# Antibody variants against an Lrp/AsnC regulator

The target is an Lrp/AsnC family transcriptional regulator from Propioniciclava, possibly a single domain of it.

Target sequence: MERIDEQIIGLLSRDGRMSYTDLGKATGLSTSAAQQRVRRLEQRGVITGYKAIVDPQALGKLLTGFVSVRLRDDMSEDELPELIADLPEVVSCYSMAGLASYLLKVQVESPADLERVLKEIRHRVSVATETQLVLSVPYADRPLV

The binder is an antibody Fv with this starting sequence: VH: EVQLLESGGGLVQPGGSLRLSCAASGFLVSGSLMSWVRQAPGKGLEWVSAISGVRGKTYYADSVKGRFTISRDNSKNTLYLQMNSLRAEDTAVYYCAKYQNQRFYWGQGTLVTVSS VL: DIQMTQSPSSLSASVGDRVTITCRASQSIGIFLNWYQQKPGKAPKLLIYAASNLQSGVPSRFSGSGSGTDFTLTISSLQPEDFATYYCQQFFHTPIVTFGQGTKVEIK

This is the structural model for those sequences.
């Protein structure tokens, strides 16, 4: 990866709506050269997408938790993600190293809603859950470059 | 820095009306959970009302439903409590509060006295 | 509504004493309980959030414990500045909250 490509990735990681003209100004490229490099990074899968970053509190999502999941008898490890995929409160699902475990990131409106979501997960799948609550987020998802 | 400043308290007769204001700085009222909490002289704390999220869903304690209205003016970054049909038992210091990260940030309060 | 009952309503203690205040919820609220200190003429000050987490700037002599329905605020060695009224607050159904009736800690 060239140094200028890392520079472009850094700029877009901080401002995904940055114009090709402004990217060119910041990197010493013409507008068309900046566009070409960004298009190549996208096509090669180095840049996988763009998203708005939204404050959960503005949507009334006041509580975040991380839920460790252990599968019980008769549950295949591969089945859990599909069985809970339609729960919108589960915003991330990670397969963890070790014995048949997942880690879920859950965003809900209240503690009572967290209890409801945990009961729903346990109703759908034969699992034990342990929840750790997020008290605050000093930072998250900082740019890699 | 989160700062909350209440105003608009005073003396009012039973059956009267009063509007409280809470000027906020350091954050946007429109995207936050904002609350009013009151404390009668010599008594404990009582939650009164809340407004939450960009859609502004409102919540009221039973003791004030139909008489009090919580609202906000996003252009002024200010929370309001319109109090109608006031009663002697509404006499209290009224605090504005902001919820964040399992915590509430409090203003200094404004005194409302309902008396003949 | 979730009702919060504090015990005792008041207590007298000397500087250096260990003080324990309890709070009971009418239903399980998990760990979703805060503790506040209030001095006359002042707004409540957060001491403990989410049952056991010490708020920044609060002395380590304050601690909280409990989950479910039973919660305890402990002051390990009472200081002159700790004479105040203490409130618990549940936030299980945020934005709707309720407070305990308060516990007044007085000098003996």
């Amino acid at each position: 990866m060239e140094r200028i490509d890392e520079q472009i990735i850094g700029l877009l990681s901080r401002d995904g709506r940055m114009s090709y003209t402004d990217l060119g100004k910041a990197t010493g490229l013409s507008t068309s050269a900046a566009q070409q490099r960004v298009r190549r990074l996208e096509q090669r899968g180095v840049i996988t997408g763009y998203k708005a970053i939204v404050d959960p509190q503005a949507l009334g999502k006041l509580l975040t938790g991380f839920v460790s999941v252990r599968l019980r008898d008769d549950m295949s490890e591969d089945e859990l993600p599909e069985l809970i995929a339609d729960l919108p409160e589960v915003v991330s699902c990670y397969s963890m190293a070790g014995l048949a475990s997942y880690l879920l990131k859950v965003q809900v409106e209240s503690p009572a809603d967290l209890e409801r979501v945990l009961k729903e997960i346990r109703h759908r799948v034969s699992v034990a859950t342990e929840t750790q609550l997020v008290l605050s987020v000093p930072y998250a998802d900082r740019p890699l470059v | 820095e989160v700062q909350l400043l209440e105003s608009g308290g005073g003396l009012v007769q039973p059956g009267g009306s009063l509007r409280l204001s809470c000027a906020a700085s350091g954050f946007l009222v429109s995207g936050s959970l904002m609350s009013w909490v009151r404390q009668a002289p010599g008594k404990g704390l009582e939650w009164v009302s809340a407004i939450s999220g960009v859609r502004g869903k409102t919540y009221y304690a039973d003791s004030v439903k139909g008489r009090f209205t919580i609202s906000r003016d996003n252009s002024k970054n200010t929370l309001y409590l319109q109090m109608n049909s006031l009663r002697a038992e509404d006499t209290a210091v009224y605090y504005c509060a902001k919820y964040q990260n399992q915590r509430f940030y409090w203003g200094q309060g404004t005194l409302v006295t309902v008396s003949s | 509504d979730i009702q919060m009952t504090q015990s005792p309503s008041s207590l007298s203690a000397s500087v250096g004493d260990r003080v324990t205040i309890t709070c009971r919820a009418s239903q399980s609220i998990g760990i979703f309980l805060n503790w506040y200190q209030q001095k006359p003429g002042k707004a409540p000050k957060l001491l403990i959030y989410a049952a056991s987490n010490l708020q920044s700037g609060v002395p380590s002599r304050f601690s909280g414990s409990g989950s479910g329905t039973d919660f305890t605020l402990t002051i390990s060695s009472l200081q002159p500045e700790d004479f105040a009224t203490y409130y618990c607050q549940q936030f299980f159904h945020t934005p709707i909250v309720t407070f305990g009736q308060g516990t007044k800690v007085e000098i003996k």

The target site combines hydrophobic residues (Leu62, Leu63, Leu133, Leu135) with two helical patches, Gln57/Ala58 and Pro111/Ala112/Glu115. All structures and binding outcomes here are computed predictions, with no measurements behind them.

Binder residues are marked heavy or light, and unmarked residues are the target's. Numbering runs sequentially along each chain. Each variant is made from the template, the best design so far, and compared with it.

## Light CDR3

Problem: Light Phe92 rests on Pro111 and Ala112, sharing a backbone hydrogen bond with the latter. Is the predicted effect of light F92W on affinity positive, negative, or null?

Solution: Positive, and this becomes the template. Tryptophan keeps those contacts and reaches Glu115, while light Thr94 meets Leu62. The larger ring probably covers the helix better.

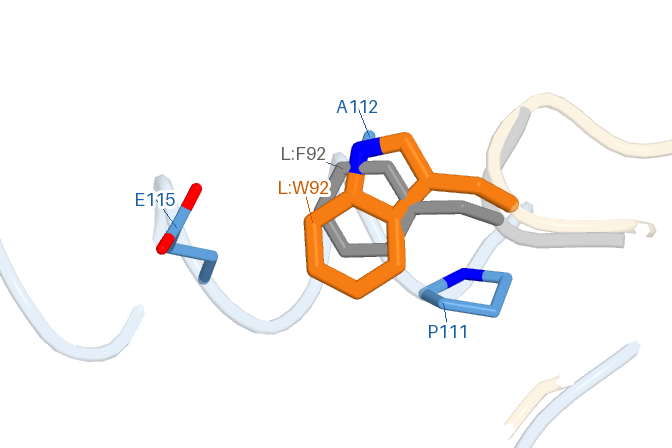
Light F92W beside Pro111, Ala112 and Glu115, with the old side chain gray, the new one orange and target residues blue. Dashes in these pictures mark polar contacts in a single prediction; some don't hold up in repeat predictions, and the text doesn't count them.

## Around Ala58 and Leu135

Problem: Heavy Gly31 grazes Gln57 and Ala58, and light Asn53 grazes Leu135. Could heavy G31E/light N53F weaken the interaction?

Solution: Yes, it likely does. Glutamate contacts Ala58 but lies near Asp55, phenylalanine finds no lasting contact, and contacts with Ser136 and Leu62 are lost elsewhere. Charge repulsion is plausible, though neither mutation is isolated.

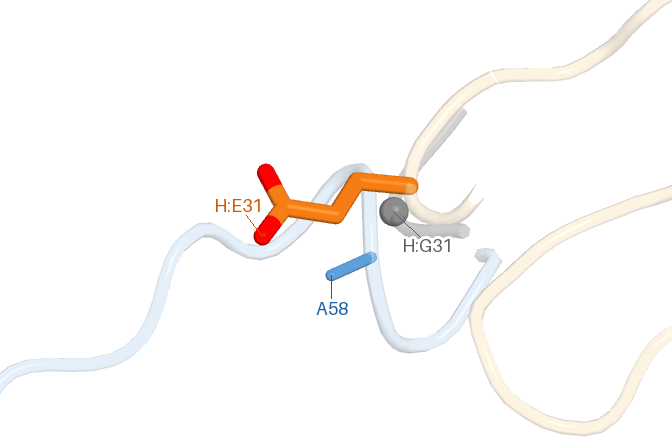
Heavy G31E beside Ala58.

Problem: Heavy Gln102 lies against Leu135. For predicted binding, is heavy Q102P an upgrade or a downgrade?

Solution: A downgrade. Proline hardly reaches Leu135, and heavy Asn101 leaves Ser136. The rigid ring may distort the loop.

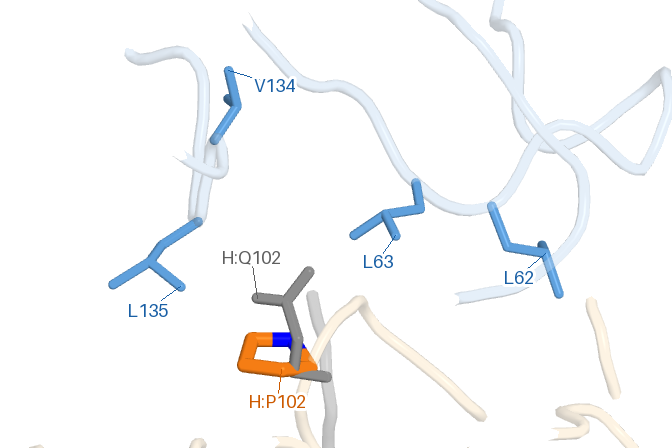
Heavy Q102P with Leu62, Leu63, Val134 and Leu135.

Problem: Heavy Ser52 brushes Gly60, and heavy Gly53 brushes Gln57 and Ala58. Say whether heavy S52A/G53Y raises predicted binding.

Solution: It doesn't; it lowers it sharply. The complex cannot be modelled reliably. Tyrosine may not fit where glycine sat, although the alanine could also contribute.

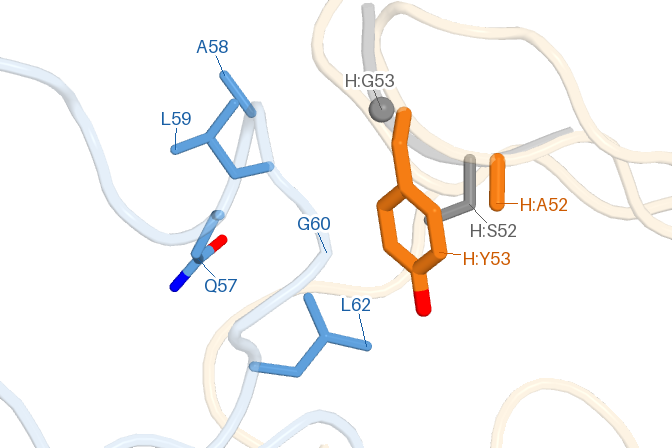
Heavy S52A/G53Y with Gln57, Ala58, Gly60 and Leu62.

Problem: Light Asn53 sits at the edge of Leu135. What is the expected binding outcome of light N53L?

Solution: Probably unchanged binding, so the template stays. Leucine settles against Leu135, but the contact may be too peripheral to matter.

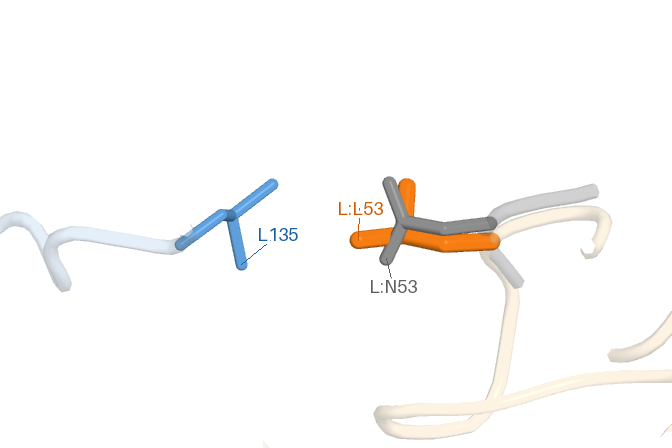
Light N53L beside Leu135.

Problem: Heavy Gly31 only skims Gln57 and Ala58. Is heavy G31F likely to make the binder stickier?

Solution: No, binding is predicted to be unchanged, and glycine stays. The ring leans on Ala58, suggesting room for bulk but little reward for it.

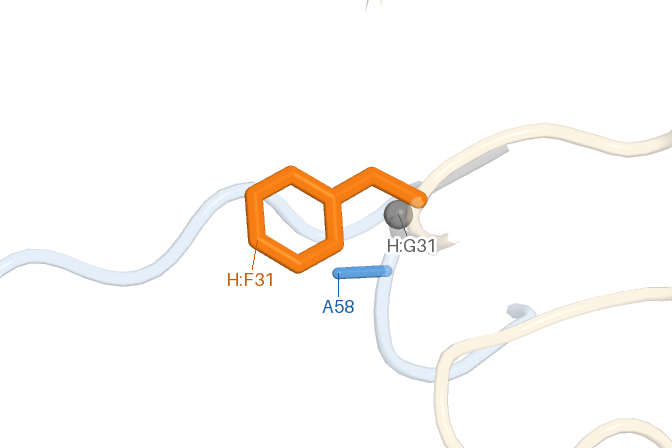
Heavy G31F beside Ala58.

Problem: Heavy Gly53 has minimal contact with Gln57 and Ala58. Is the computed effect of heavy G53Q on affinity positive, negative, or null?

Solution: Negative. Glutamine hydrogen-bonds to the Gln57 backbone and touches Ala58, and light Phe91 meets Pro111. However, heavy Val54 loses its backbone bond to Ala58, and heavy CDR3 loses packing against Leu135 and Ser136. Making room for a side chain seemingly displaces neighboring contacts.

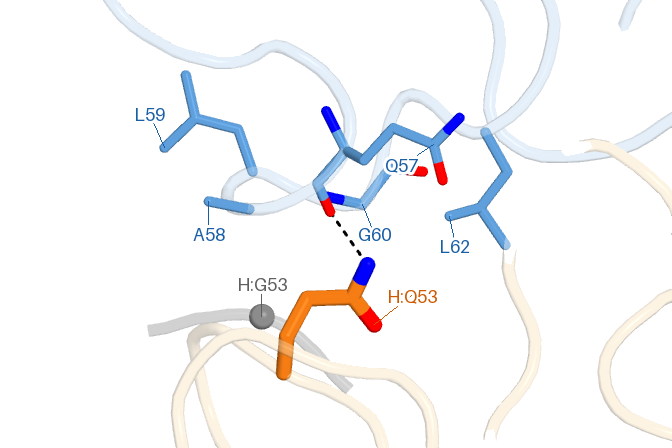
Heavy G53Q with Gln57, Ala58, Gly60 and Leu62.

## Pro111, Leu62 and the Gln57 helix

Problem: Light Phe91 just reaches Pro111. Could light F91V weaken the interaction?

Solution: Yes, weakening is predicted. Valine still grazes Pro111, while heavy Leu33 gains contact with Leu62 and heavy Gln102 leaves Leu135. The aromatic ring may help position the surrounding loops.

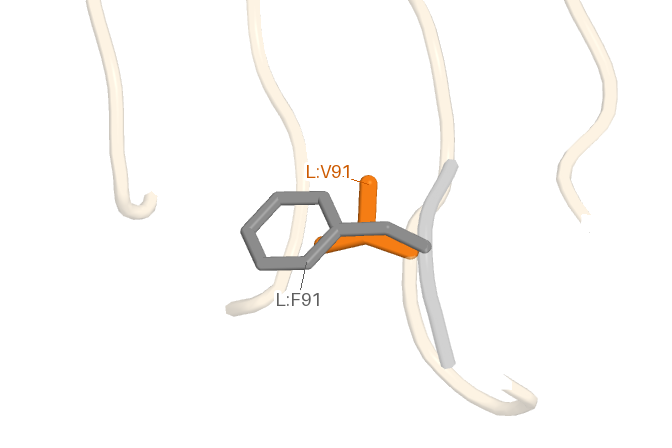
Light F91V, with no target residue close enough to draw.

Problem: Heavy Leu33 skims Gln57 and Leu62. Heavy Tyr99 contacts Leu62 and hydrogen-bonds through its backbone to Gln57. For modelled binding, is heavy L33A/Y99W an upgrade or a downgrade?

Solution: An upgrade, and both mutations enter the template. Alanine contacts Leu62 and bonds through its backbone to Gln57; tryptophan keeps the Gln57 bond but leaves Leu62. Heavy Gln102 trades Leu135 packing for a hydrogen bond to the Leu62 backbone, and several light-chain contacts shift. The small and large residues may fit together better, but their separate contributions are unknown.

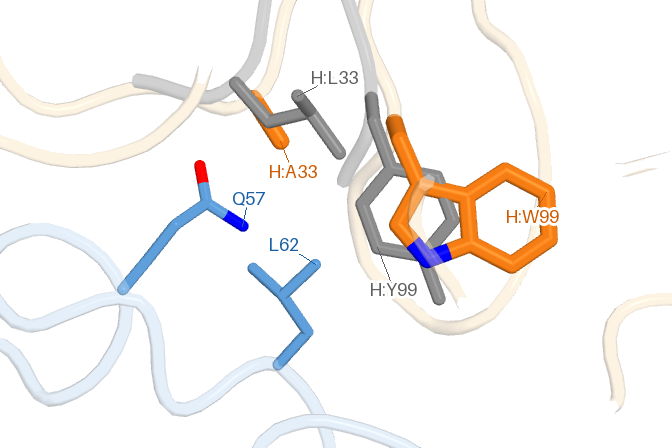
Heavy L33A/Y99W with Gln57 and Leu62.

Problem: Heavy Val54 holds Ala58 through packing and a backbone hydrogen bond. Say whether heavy V54L raises predicted binding.

Solution: It doesn't; binding is flat, and valine stays. Leucine preserves both interactions while contacts shift elsewhere. The backbone bond probably matters more than side-chain length.

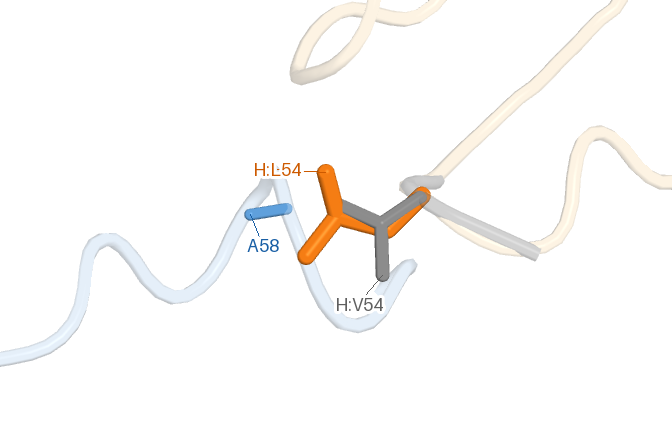
Heavy V54L beside Ala58.

## The light-chain aromatics

Problem: Light Phe32 nestles among Leu63, Pro111 and Leu133. What is the expected binding outcome of light F32I?

Solution: Probably greatly diminished binding. No dependable bound arrangement emerges. Isoleucine is hydrophobic too, but presumably cannot span this patch as a flat ring does.

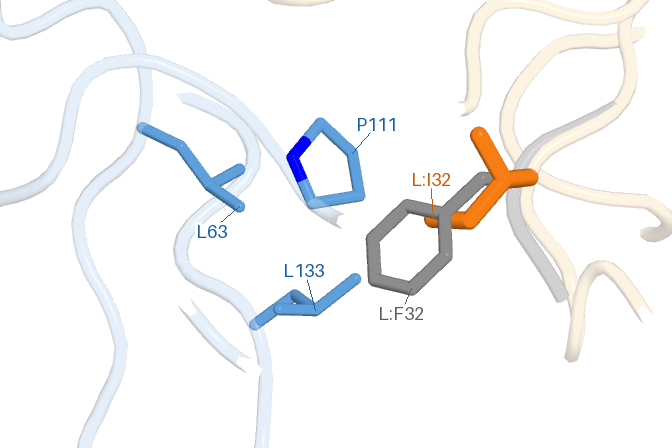
Light F32I with Leu63, Pro111 and Leu133.

Problem: Light Trp92 covers Pro111, Ala112 and Glu115, and light His93 touches Ala112. Is light W92Y/H93D likely to make the binder stickier?

Solution: No, it is predicted to be less sticky. Tyrosine keeps the contacts and adds a hydrogen bond to Glu115, but aspartate only grazes Ser110, and light Phe32 leaves Leu63. Lost packing or added negative charge near Glu109 and Glu115 may outweigh the new bond.

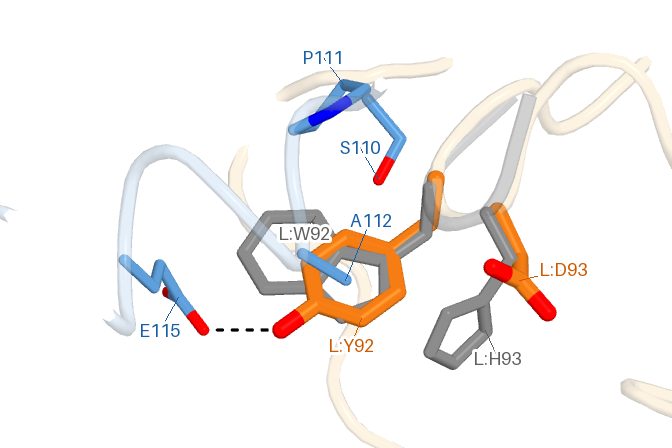
Light W92Y/H93D with Ser110, Pro111, Ala112 and Glu115.

Problem: Light Phe91 now rests on Pro111, while light Trp92 spans Pro111, Ala112 and Glu115. Is the predicted effect of light F91I/W92F on affinity positive, negative, or null?

Solution: Negative. The new phenylalanine retains tryptophan's contacts, but isoleucine scarcely reaches Pro111. Despite added packing elsewhere, light Thr94 loses a hydrogen bond to the Glu109 backbone. The earlier single mutations suggest that shrinking either position carries a cost.

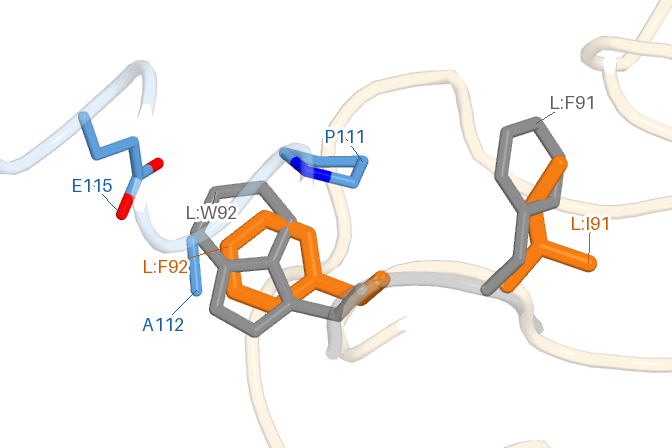
Light F91I/W92F with Pro111, Ala112 and Glu115.

## The heavy loops near Leu62

Problem: Heavy Trp99 bonds to Gln57 through its backbone. Could heavy W99V weaken the interaction?

Solution: Yes, severe weakening is predicted, and the binder can no longer be placed with confidence. Although its bond to the target uses the backbone, this position may need a large ring to support the loops.

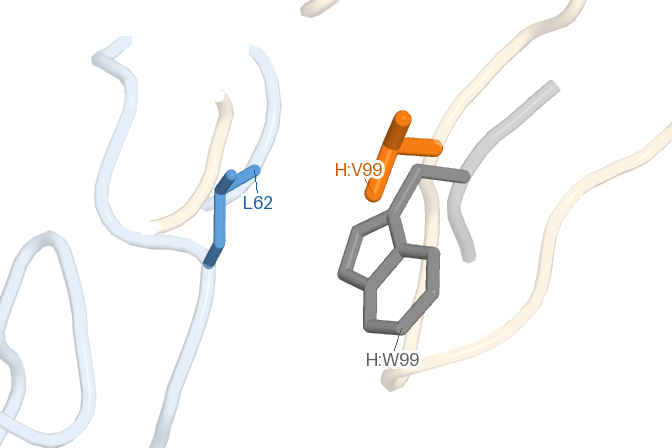
Heavy W99V beside Leu62.

Problem: Heavy Ser52 lightly touches Gly60 and Leu62. For predicted binding, is heavy S52V an upgrade or a downgrade?

Solution: An upgrade, and it joins the template. Valine touches the same residues just as lightly, and light Pro95 loses contact with Leu62. The contacts do not explain the gain.

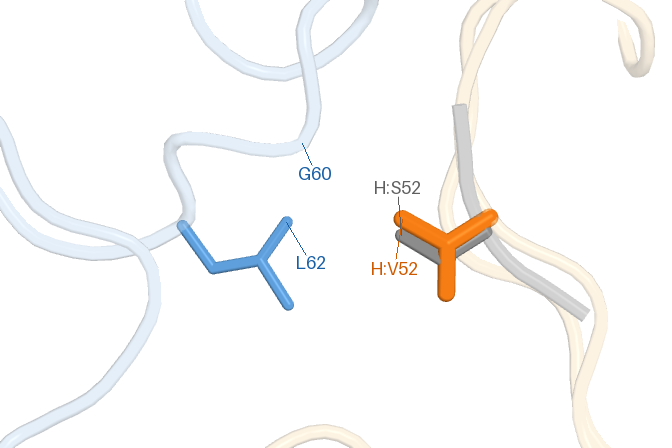
Heavy S52V with Gly60 and Leu62.

Problem: Heavy Ala33 contacts Leu62, and heavy Asn101 contacts Ser136. Say whether heavy A33L/N101D raises computed binding.

Solution: It doesn't; it lowers it. Both contacts persist, but light Thr94 exchanges its Glu109 hydrogen bond for packing against Leu62. Leucine may crowd heavy Trp99, or the new charge may be unfavorable.

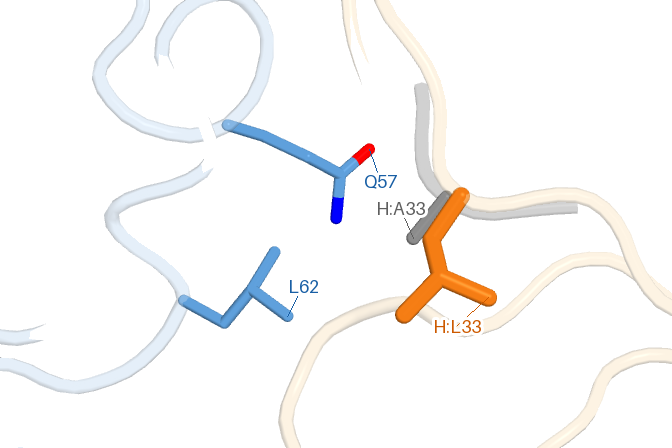
Heavy A33L with Gln57 and Leu62.

## The Leu63 and Leu133 patch

Problem: Light Phe32 bridges Leu63, Pro111 and Leu133. What is the expected binding outcome of light F32Y?

Solution: Probably unchanged binding, so the template keeps phenylalanine. Tyrosine makes the same contacts, suggesting that the ring does the work and the hydroxyl adds little.

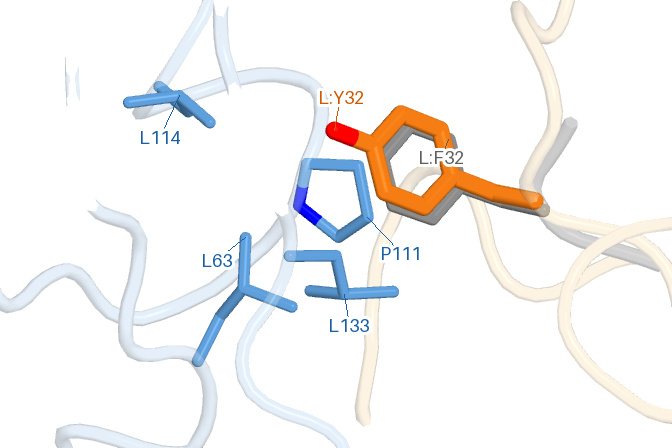
Light F32Y with Leu63, Pro111, Leu114 and Leu133.

## The whole interface

The best design carries heavy L33A/S52V/Y99W and light F92W. It is predicted to bind far better than the start, with a confidently modelled interface.

Final sequence: VH: EVQLLESGGGLVQPGGSLRLSCAASGFLVSGSAMSWVRQAPGKGLEWVSAIVGVRGKTYYADSVKGRFTISRDNSKNTLYLQMNSLRAEDTAVYYCAKWQNQRFYWGQGTLVTVSS VL: DIQMTQSPSSLSASVGDRVTITCRASQSIGIFLNWYQQKPGKAPKLLIYAASNLQSGVPSRFSGSGSGTDFTLTISSLQPEDFATYYCQQFWHTPIVTFGQGTKVEIK

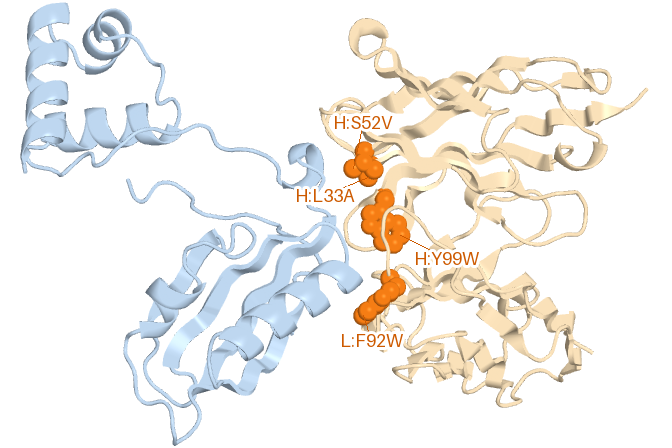
The final complex, with the target pale blue, the binder pale orange and side chains that differ from the start as orange spheres.

On the light chain, the predictions favor aromatic rings around the target's Pro111: phenylalanine or tyrosine at light 32, phenylalanine at light 91 and tryptophan at light 92. Light His93, Thr94 and Tyr49 extend the interface to Ala112, Glu109 and Leu135, respectively.

On the heavy chain, they favor a small alanine at 33 paired with tryptophan at 99, valine at 52 and glycine at 53. Hydrogen bonds involving backbone atoms anchor this side, linking heavy Gly31 and Val54 to Ala58, heavy Trp99 to Gln57, and heavy Gln102 to Leu62. Extra hydrophobic bulk at heavy 31, heavy 54 or light 53 brings no predicted gain.

The predictions disfavor replacing the rings at light 32, light 91 or heavy 99 with branched aliphatic side chains, adding bulk at heavy 53, or placing proline at heavy 102. New acidic residues also deserve caution at this acid-bordered site, although each appears only alongside another mutation.